Designing a minibinder against the transcriptional regulator WhiB

The target was WhiB, a bacterial transcriptional regulator, and the sequence used may represent a single domain of it.

Target sequence: MDWRHKAVCRDEDPELFFPVGNSGPALAQIARAKVVCNRCPVSSQCLAWAIETGQDAGVWGGMSEDERRTLKRRRNRNNSRRRATV

The site combined helices and loops. It included W3, R4 and W49, a stretch from A7 to R10, and a hydrophobic group made up of P14, F17, F18, V20 and W60. Polar residues such as D13, E15, Q55 and E65 also took part.

Starting binder, 92 residues: SMRRLMRRLKRLARRSIRSGMRALRIMLRILRKKRKRHPKPASWVINVAKRALRRLRRRAARGKGRLSKRDRAILKKAFGMFDMVNNFFPDN

Here is the predicted structure of the unmutated complex.
Amino acid sequence: MDWRHKAVCRDEDPELFFPVGNSGPALAQIARAKVVCNRCPVSSQCLAWAIETGQDAGVWGGMSEDERRTLKRRRNRNNSRRRATV
Amino acid sequence: SMRRLMRRLKRLARRSIRSGMRALRIMLRILRKKRKRHPKPASWVINVAKRALRRLRRRAARGKGRLSKRDRAILKKAFGMFDMVNNFFPDN
């Protein structure tokens, strides 16, 4: 029933999913975290939860902090355009 | 509730080195209780929280009161990991 118990990241050191900075090692760490999320059967639920709860830090559901921030910005722009044209 | 406590701890942690240390000590107390049911994931986060606390203690010993950009990033990481463990390894 709860998708969280199916998450494959539960078997990893959680520090993998919380890189610090934008350096080459941090980008490599993000890539390694994404490999784990890519094989996770509940990655889409994890991403939706992270967006819904406003997680600022970490890789969730295969998306980095920056990617989730960009996604939120795109959704806000689309909503504003819909209101303006209605 | 844990969500309300988490919000309060994150707010406290952003104020100063001293309040950051206090927030980490509270996190450690909670994690030590969680370690009884979930020893491996709790121990991973305890180690990160201890490193963060040692860093802030060193900065306080040098007379620093304000959080640096790196201090904030380290705290953000620790609380992100804490939030993950609390949500993915519940006590019940």
């Amino acid at each position: 029933m709860d998708w969280r118990h199916k998450a494959v990241c539960r078997d990893e050191d959680p520090e993998l999913f919380f890189p610090v900075g934008n350096s080459g090692p941090a980008l490599a760490q993000i890539a390694r975290a994404k490999v784990v999320c890519n094989r996770c059967p509940v990655s889409s639920q994890c991403l939706a939860w992270a967006i819904e709860t406003g997680q600022d830090a970490g890789v969730w559901g295969g998306m980095s902090e920056d990617e989730r921030r960009t996604l939120k910005r795109r959704r806000n722009r689309n909503n504003s355009r819909r209101r303006a044209t209605v | 509730s844990m969500r309300r406590l988490m919000r309060r701890l994150k707010r406290l942690a952003r104020r100063s080195i001293r309040s950051g240390m206090r927030a980490l000590r509270i996190m450690l107390r909670i994690l030590r209780k969680k370690r009884k049911r979930h020893p491996k994931p709790a121990s991973w986060v305890i180690n990160v929280a201890k490193r963060a606390l040692r860093r802030l203690r060193r900065r306080a010993a040098r007379g620093k009161g304000r959080l640096s950009k790196r201090d904030r990033a380290i705290l953000k990481k620790a609380f992100g990991m804490f939030d993950m463990v609390n949500n993915f390894f519940p006590d019940n």

The binder met this site mainly through helix 4, with further contacts from helix 3 and the C-terminal loop. All structures and binding effects described here were computed, not measured. Each mutant was made from, and compared with, the working design, meaning the best sequence up to that point.

The first mutant changed K to E at position 50, a helix 3 residue with no lasting target contact. Predicted binding was unchanged, and the edit was not kept. The glutamate also stayed clear of the target, which probably explains why reversing the charge mattered so little.

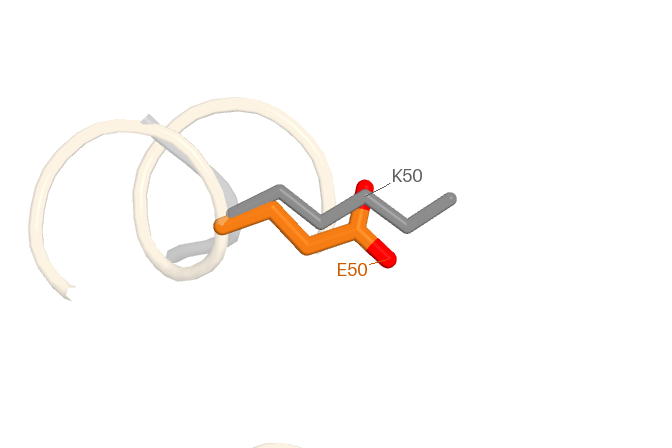
K to E at binder position 50, with no target residue near enough to draw; close-ups show the old side chain in gray, the new one in orange and target residues in blue. These views use one predicted model apiece and draw its polar contacts as dashes; the description keeps to bonds found in a majority of the models.

Next came N to L at position 87 in helix 4, where the asparagine rested against target W49. This mutant was predicted to bind more tightly and became the working design. The leucine reached target W3 and R4 as well as W49. A nonpolar side chain probably suited two tryptophan rings and the aliphatic stem of an arginine better than a polar amide did.

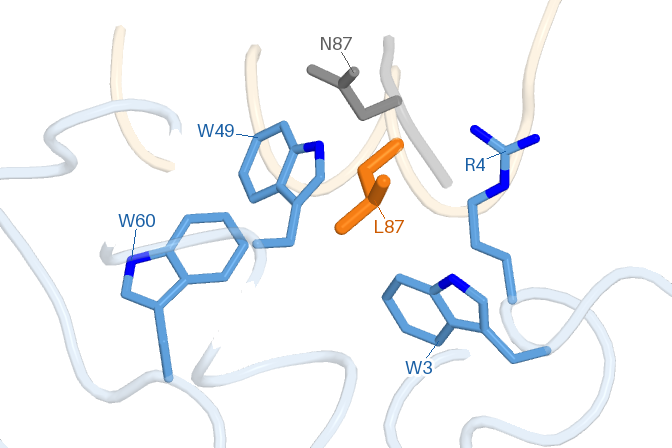
N to L at binder position 87, with target W3, R4, W49 and W60.

A double mutant combined R to K at position 14, away from the interface, with F to D at position 88. The phenylalanine had touched target W3, R4, A7, C9 and R10 and made a backbone hydrogen bond to R10. The modelled interaction got far weaker, and both edits were dropped. The aspartate touched only R10, which binder F89 no longer reached. Trading a well-packed ring for a small charged group was the likely cause, although that edit was not tested alone.

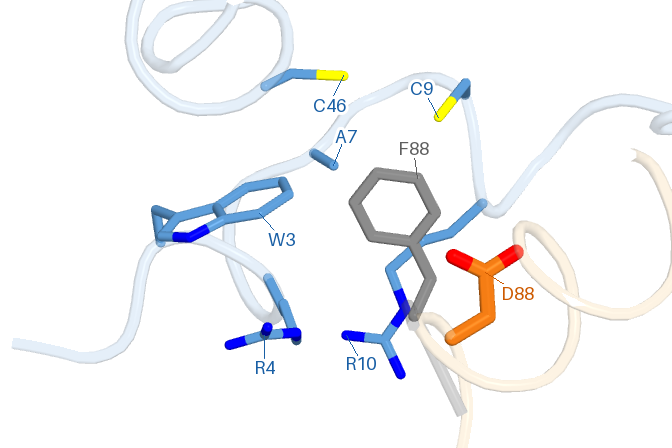
F to D at binder position 88, with target W3, R4, A7, C9, R10 and C46.

M to I at position 81 altered a helix 4 residue lying against target P14, E15 and F18. The edit was predicted to be neutral, so methionine stayed. Isoleucine met the same partners, suggesting that either hydrophobic shape could cover this patch.

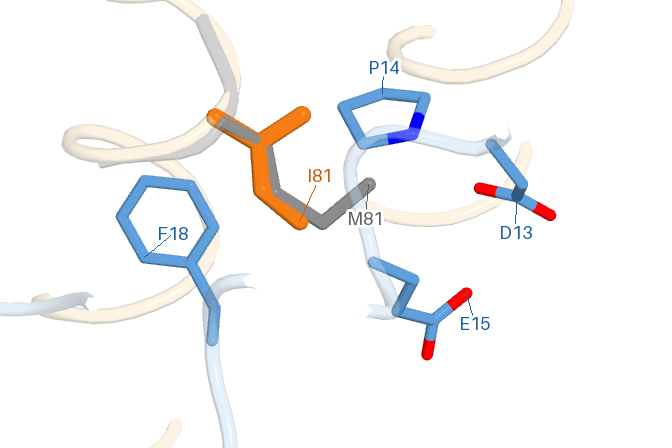
M to I at binder position 81, with target D13, P14, E15 and F18.

R to N at position 3 was paired with M to A at position 84. The helix 1 arginine had touched target T53, and the helix 4 methionine had lain among target P14, F17, F18 and W60. Predicted binding was reduced, and neither edit was retained. The asparagine made no stable contact, while the alanine reached only F18 and W60. A methyl group probably underfilled this hydrophobic region, though the loss at position 3 may have contributed.

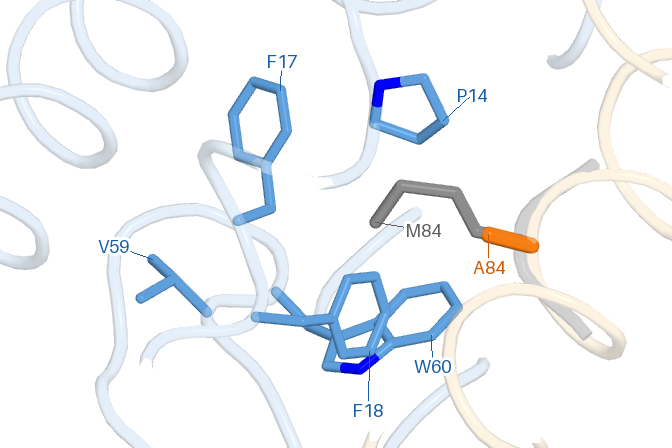
M to A at binder position 84, with target P14, F17, F18, V59 and W60.

Another mutant carried W to Y at position 44 and R to Y at position 70. The helix 3 tryptophan had covered target E12, D13 and P14, whereas the helix 4 arginine had no regular partner. The pair was computed to be favorable, and both edits entered the working design. Binder Y44 retained D13 and P14, Y70 reached target V20, and binder V48, K77 and V85 picked up target E15, F18 and P14, respectively. The added nonpolar packing may explain the gain, but neither edit can be credited alone.

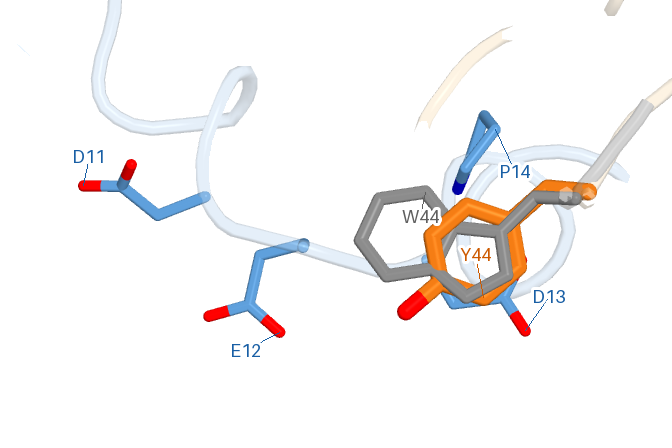
W to Y at binder position 44, with target D11, E12, D13 and P14.

V to L at position 48 then accompanied L to S at position 87. The valine had touched target E15, and the leucine target W3, R4 and W49. This mutant was predicted to bind far more weakly and was set aside. Binder L48 lost E15, and S87 lost W3 while keeping W49 and hydrogen bonding to R4. The result fitted a preference for nonpolar packing at position 87, although position 48 may have shared responsibility.

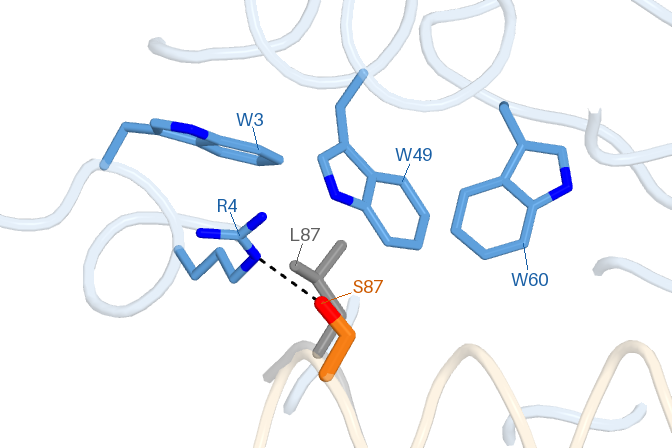
L to S at binder position 87, with target W3, R4, W49 and W60.

R to D at position 59 reversed a helix 3 charge that did not engage the target. The modelled interaction stayed about the same, and arginine remained. The aspartate found no partner either, consistent with a position outside the interface.

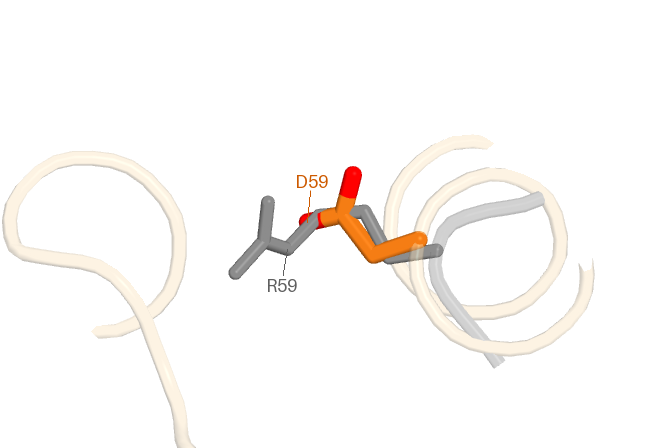
R to D at binder position 59, with no target residue close enough to show.

In the C-terminal loop, F to P at position 89 replaced a ring that leaned on target R10. The edit was predicted to be deleterious and was discarded. Proline touched target R4 and H5 and made a backbone hydrogen bond to R10, and binder D91 gained a salt bridge to R10. However, binder F88 lost its own bond to R10 and its contact with target W3. Proline's restricted backbone may have rearranged the loop at the expense of F88.

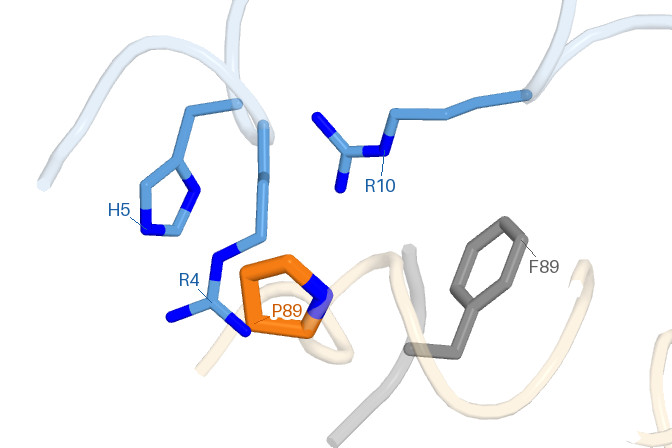
F to P at binder position 89, with target R4, H5 and R10.

Y to R at position 44 was tried with D to Q at position 83. The tyrosine had sat against target D13 and P14, and the helix 4 aspartate had touched and hydrogen bonded to target Q55. Predicted binding was unchanged, as was the working design. The arginine kept both partners and added a salt bridge to D13, while the glutamine preserved the hydrogen bond. Surface salt bridges often yield little because water competes for the charges, which may have applied here.

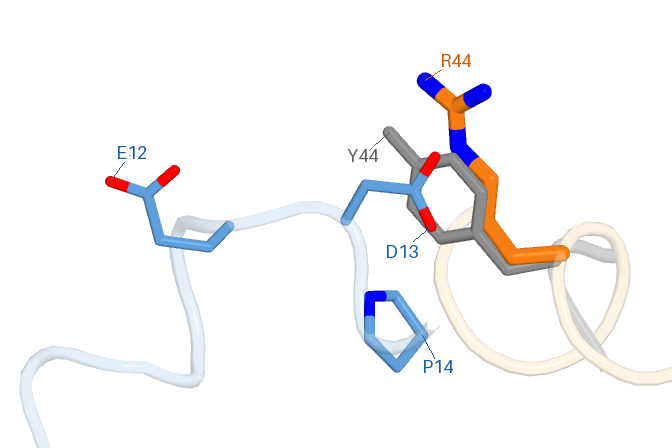
Y to R at binder position 44, with target E12, D13 and P14.

K to L at position 10 changed a helix 1 residue that only grazed target Q55. It was predicted to be neutral and was not adopted. The leucine had no persistent contact, and packing gains and losses elsewhere seemed to have little net effect.

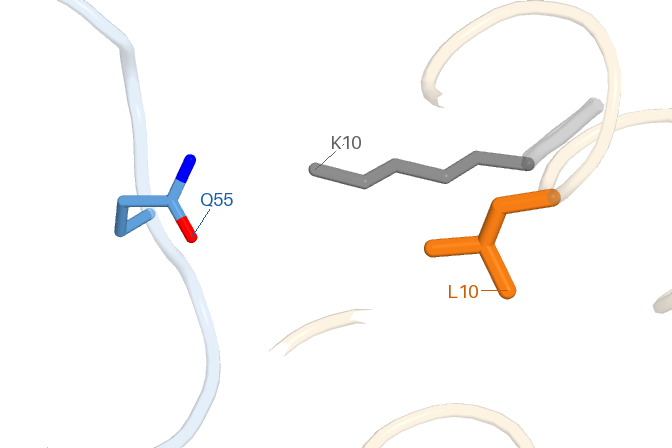
K to L at binder position 10, with target Q55.

Two helix 4 edits followed, Y to F at position 70 and G to V at position 80. The tyrosine had touched target V20, and the glycine had just brushed target F18, Q55 and W60. The combination was computed to be strongly unfavorable and was rejected. Binder F70 lost V20, while V80 pressed against target F18, A57 and W60. Binder M84 and V85 also lost target F17 and P14, respectively. Valine may have wedged the helix away from a close fit, but its effect could not be separated from the edit at position 70.

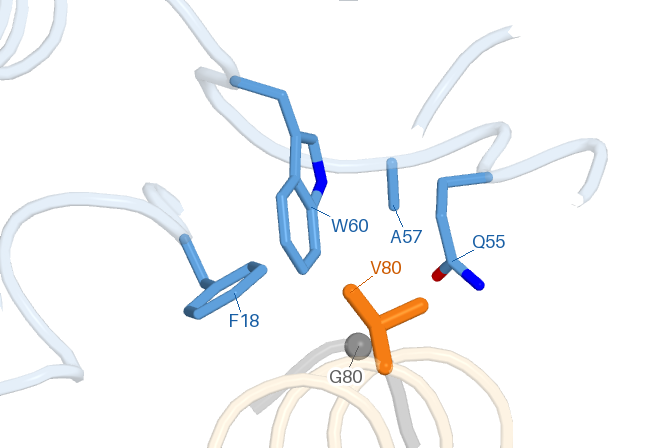
G to V at binder position 80, with target F18, Q55, A57 and W60.

V to A at position 85 shortened a helix 4 side chain resting on target P14. The modelled interaction held roughly steady, and valine was retained. Neither the alanine nor binder M84 now touched P14, so those particular contacts appeared dispensable.

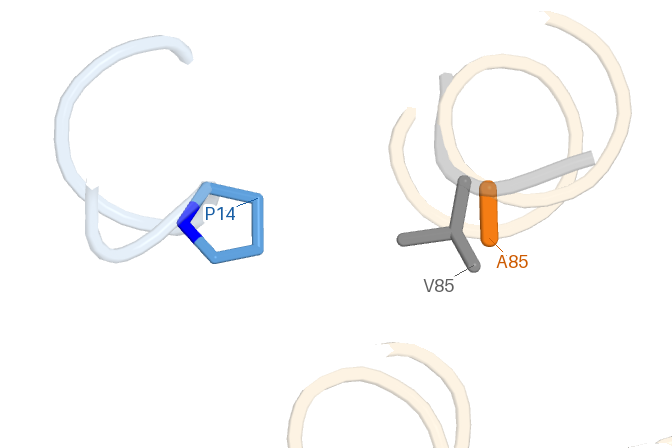
V to A at binder position 85, with target P14.

R to K at position 72, a helix 4 residue without a target partner, was combined with D to Q at position 83, which bonded to target Q55. The pair was predicted to be neutral and was not carried forward. Lysine stayed out of contact, and glutamine again supplied the hydrogen bond, suggesting that a negative charge was unnecessary there.

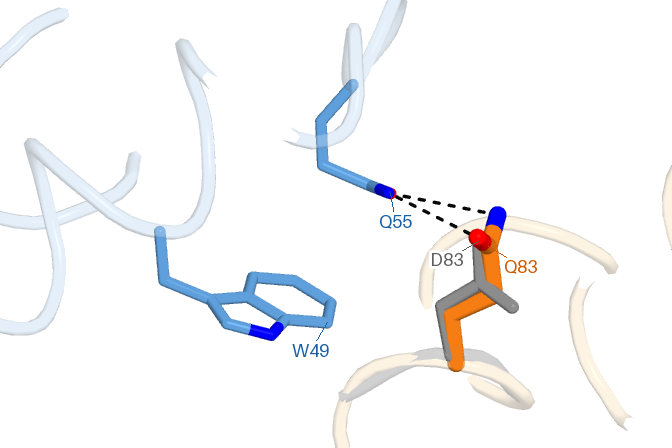
D to Q at binder position 83, with target W49 and Q55.

L to Y at position 87 came with F to W at position 88. The leucine had contacted target W3, R4 and W49, and the phenylalanine target W3, R4, A7, C9 and R10. Predicted binding was sharply reduced, so the working design stood. Both new rings lost W3, and although binder W88 reached target C46, it lacked the backbone hydrogen bond to R10. Together the larger side chains were probably too bulky to seat properly.

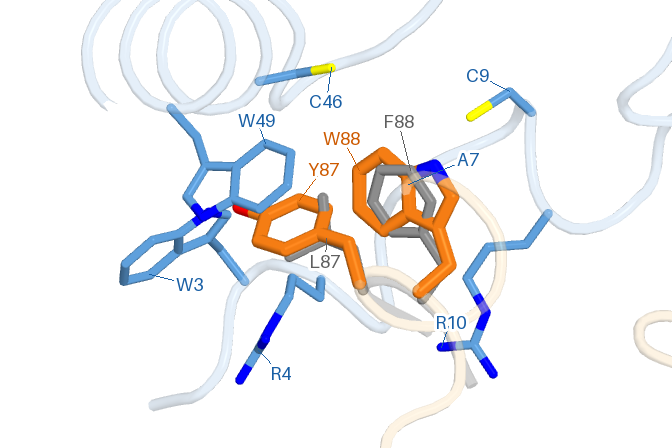
L to Y at binder position 87 and F to W at position 88, with target W3, R4, A7, C9, R10, C46 and W49.

D to Q at position 83, beside target Q55, was also paired with F to Y at position 88, whose ring met target W3, R4, A7, C9 and R10. This mutant was predicted to bind about as tightly as the working design and did not replace it. Both residues preserved their contacts and hydrogen bonds, so there was apparently room for the added hydroxyl.

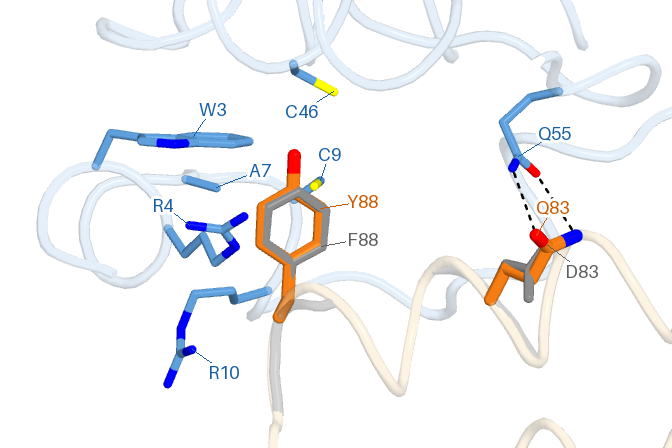
D to Q at binder position 83 and F to Y at position 88, with target W3, R4, A7, C9, R10, C46 and Q55.

R to A at position 51 replaced a helix 3 residue that formed a salt bridge with target E15. Predicted binding was essentially unchanged, and arginine stayed. The bridge disappeared, along with the contact between binder V48 and E15. Binder K77 still paired with that glutamate, perhaps making R51 redundant.

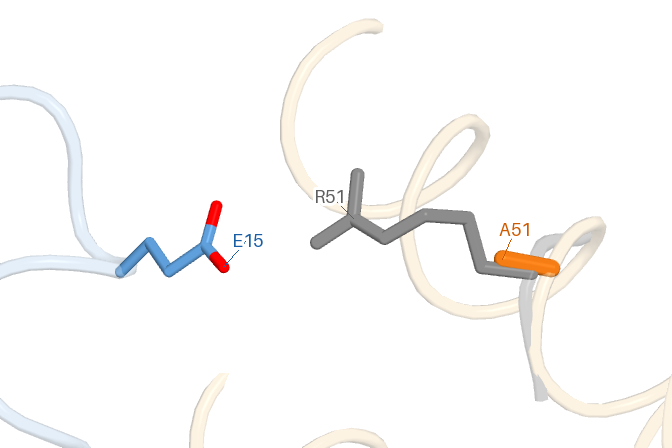
R to A at binder position 51, with target E15.

The best design overall carried N to L at position 87, W to Y at position 44 and R to Y at position 70. It was predicted to bind far more tightly than the starting binder, and its interface was modelled with confidence.

Final design: SMRRLMRRLKRLARRSIRSGMRALRIMLRILRKKRKRHPKPASYVINVAKRALRRLRRRAARGKGRLSKYDRAILKKAFGMFDMVNLFFPDN

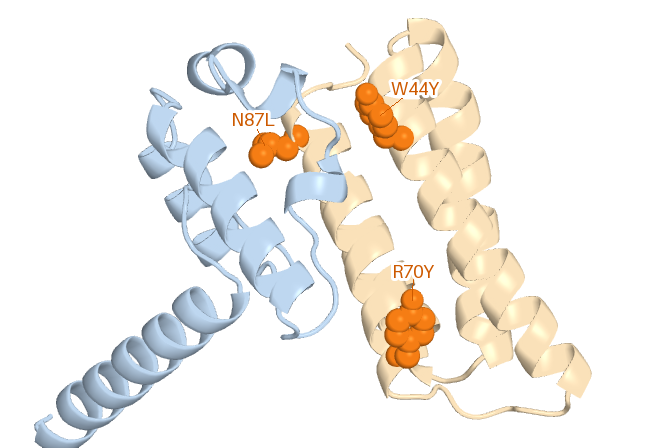
The whole final complex, with the target in pale blue, the binder in pale orange and side chains that differ from the start as orange spheres.

For this target, the predictions favored a closely fitted hydrophobic face on binder helix 4. That meant leucine at position 87 against target W3, R4 and W49, and phenylalanine or tyrosine at position 88, with its backbone bonded to target R10. It also meant methionine at position 84 against target F17, F18 and W60, and methionine or isoleucine at position 81. Tyrosines at positions 44 and 70 were favored as a pair, though position 44 also accepted arginine. Aspartate or glutamine at position 83 served target Q55, while adding or removing a helix 3 salt bridge made little predicted difference.

The predictions argued against proline at position 89. On the less direct evidence of paired edits, they also disfavored small polar residues at positions 87 and 88, enlarging both at once, trimming position 84 to alanine, and combining valine in place of binder G80 with phenylalanine at position 70.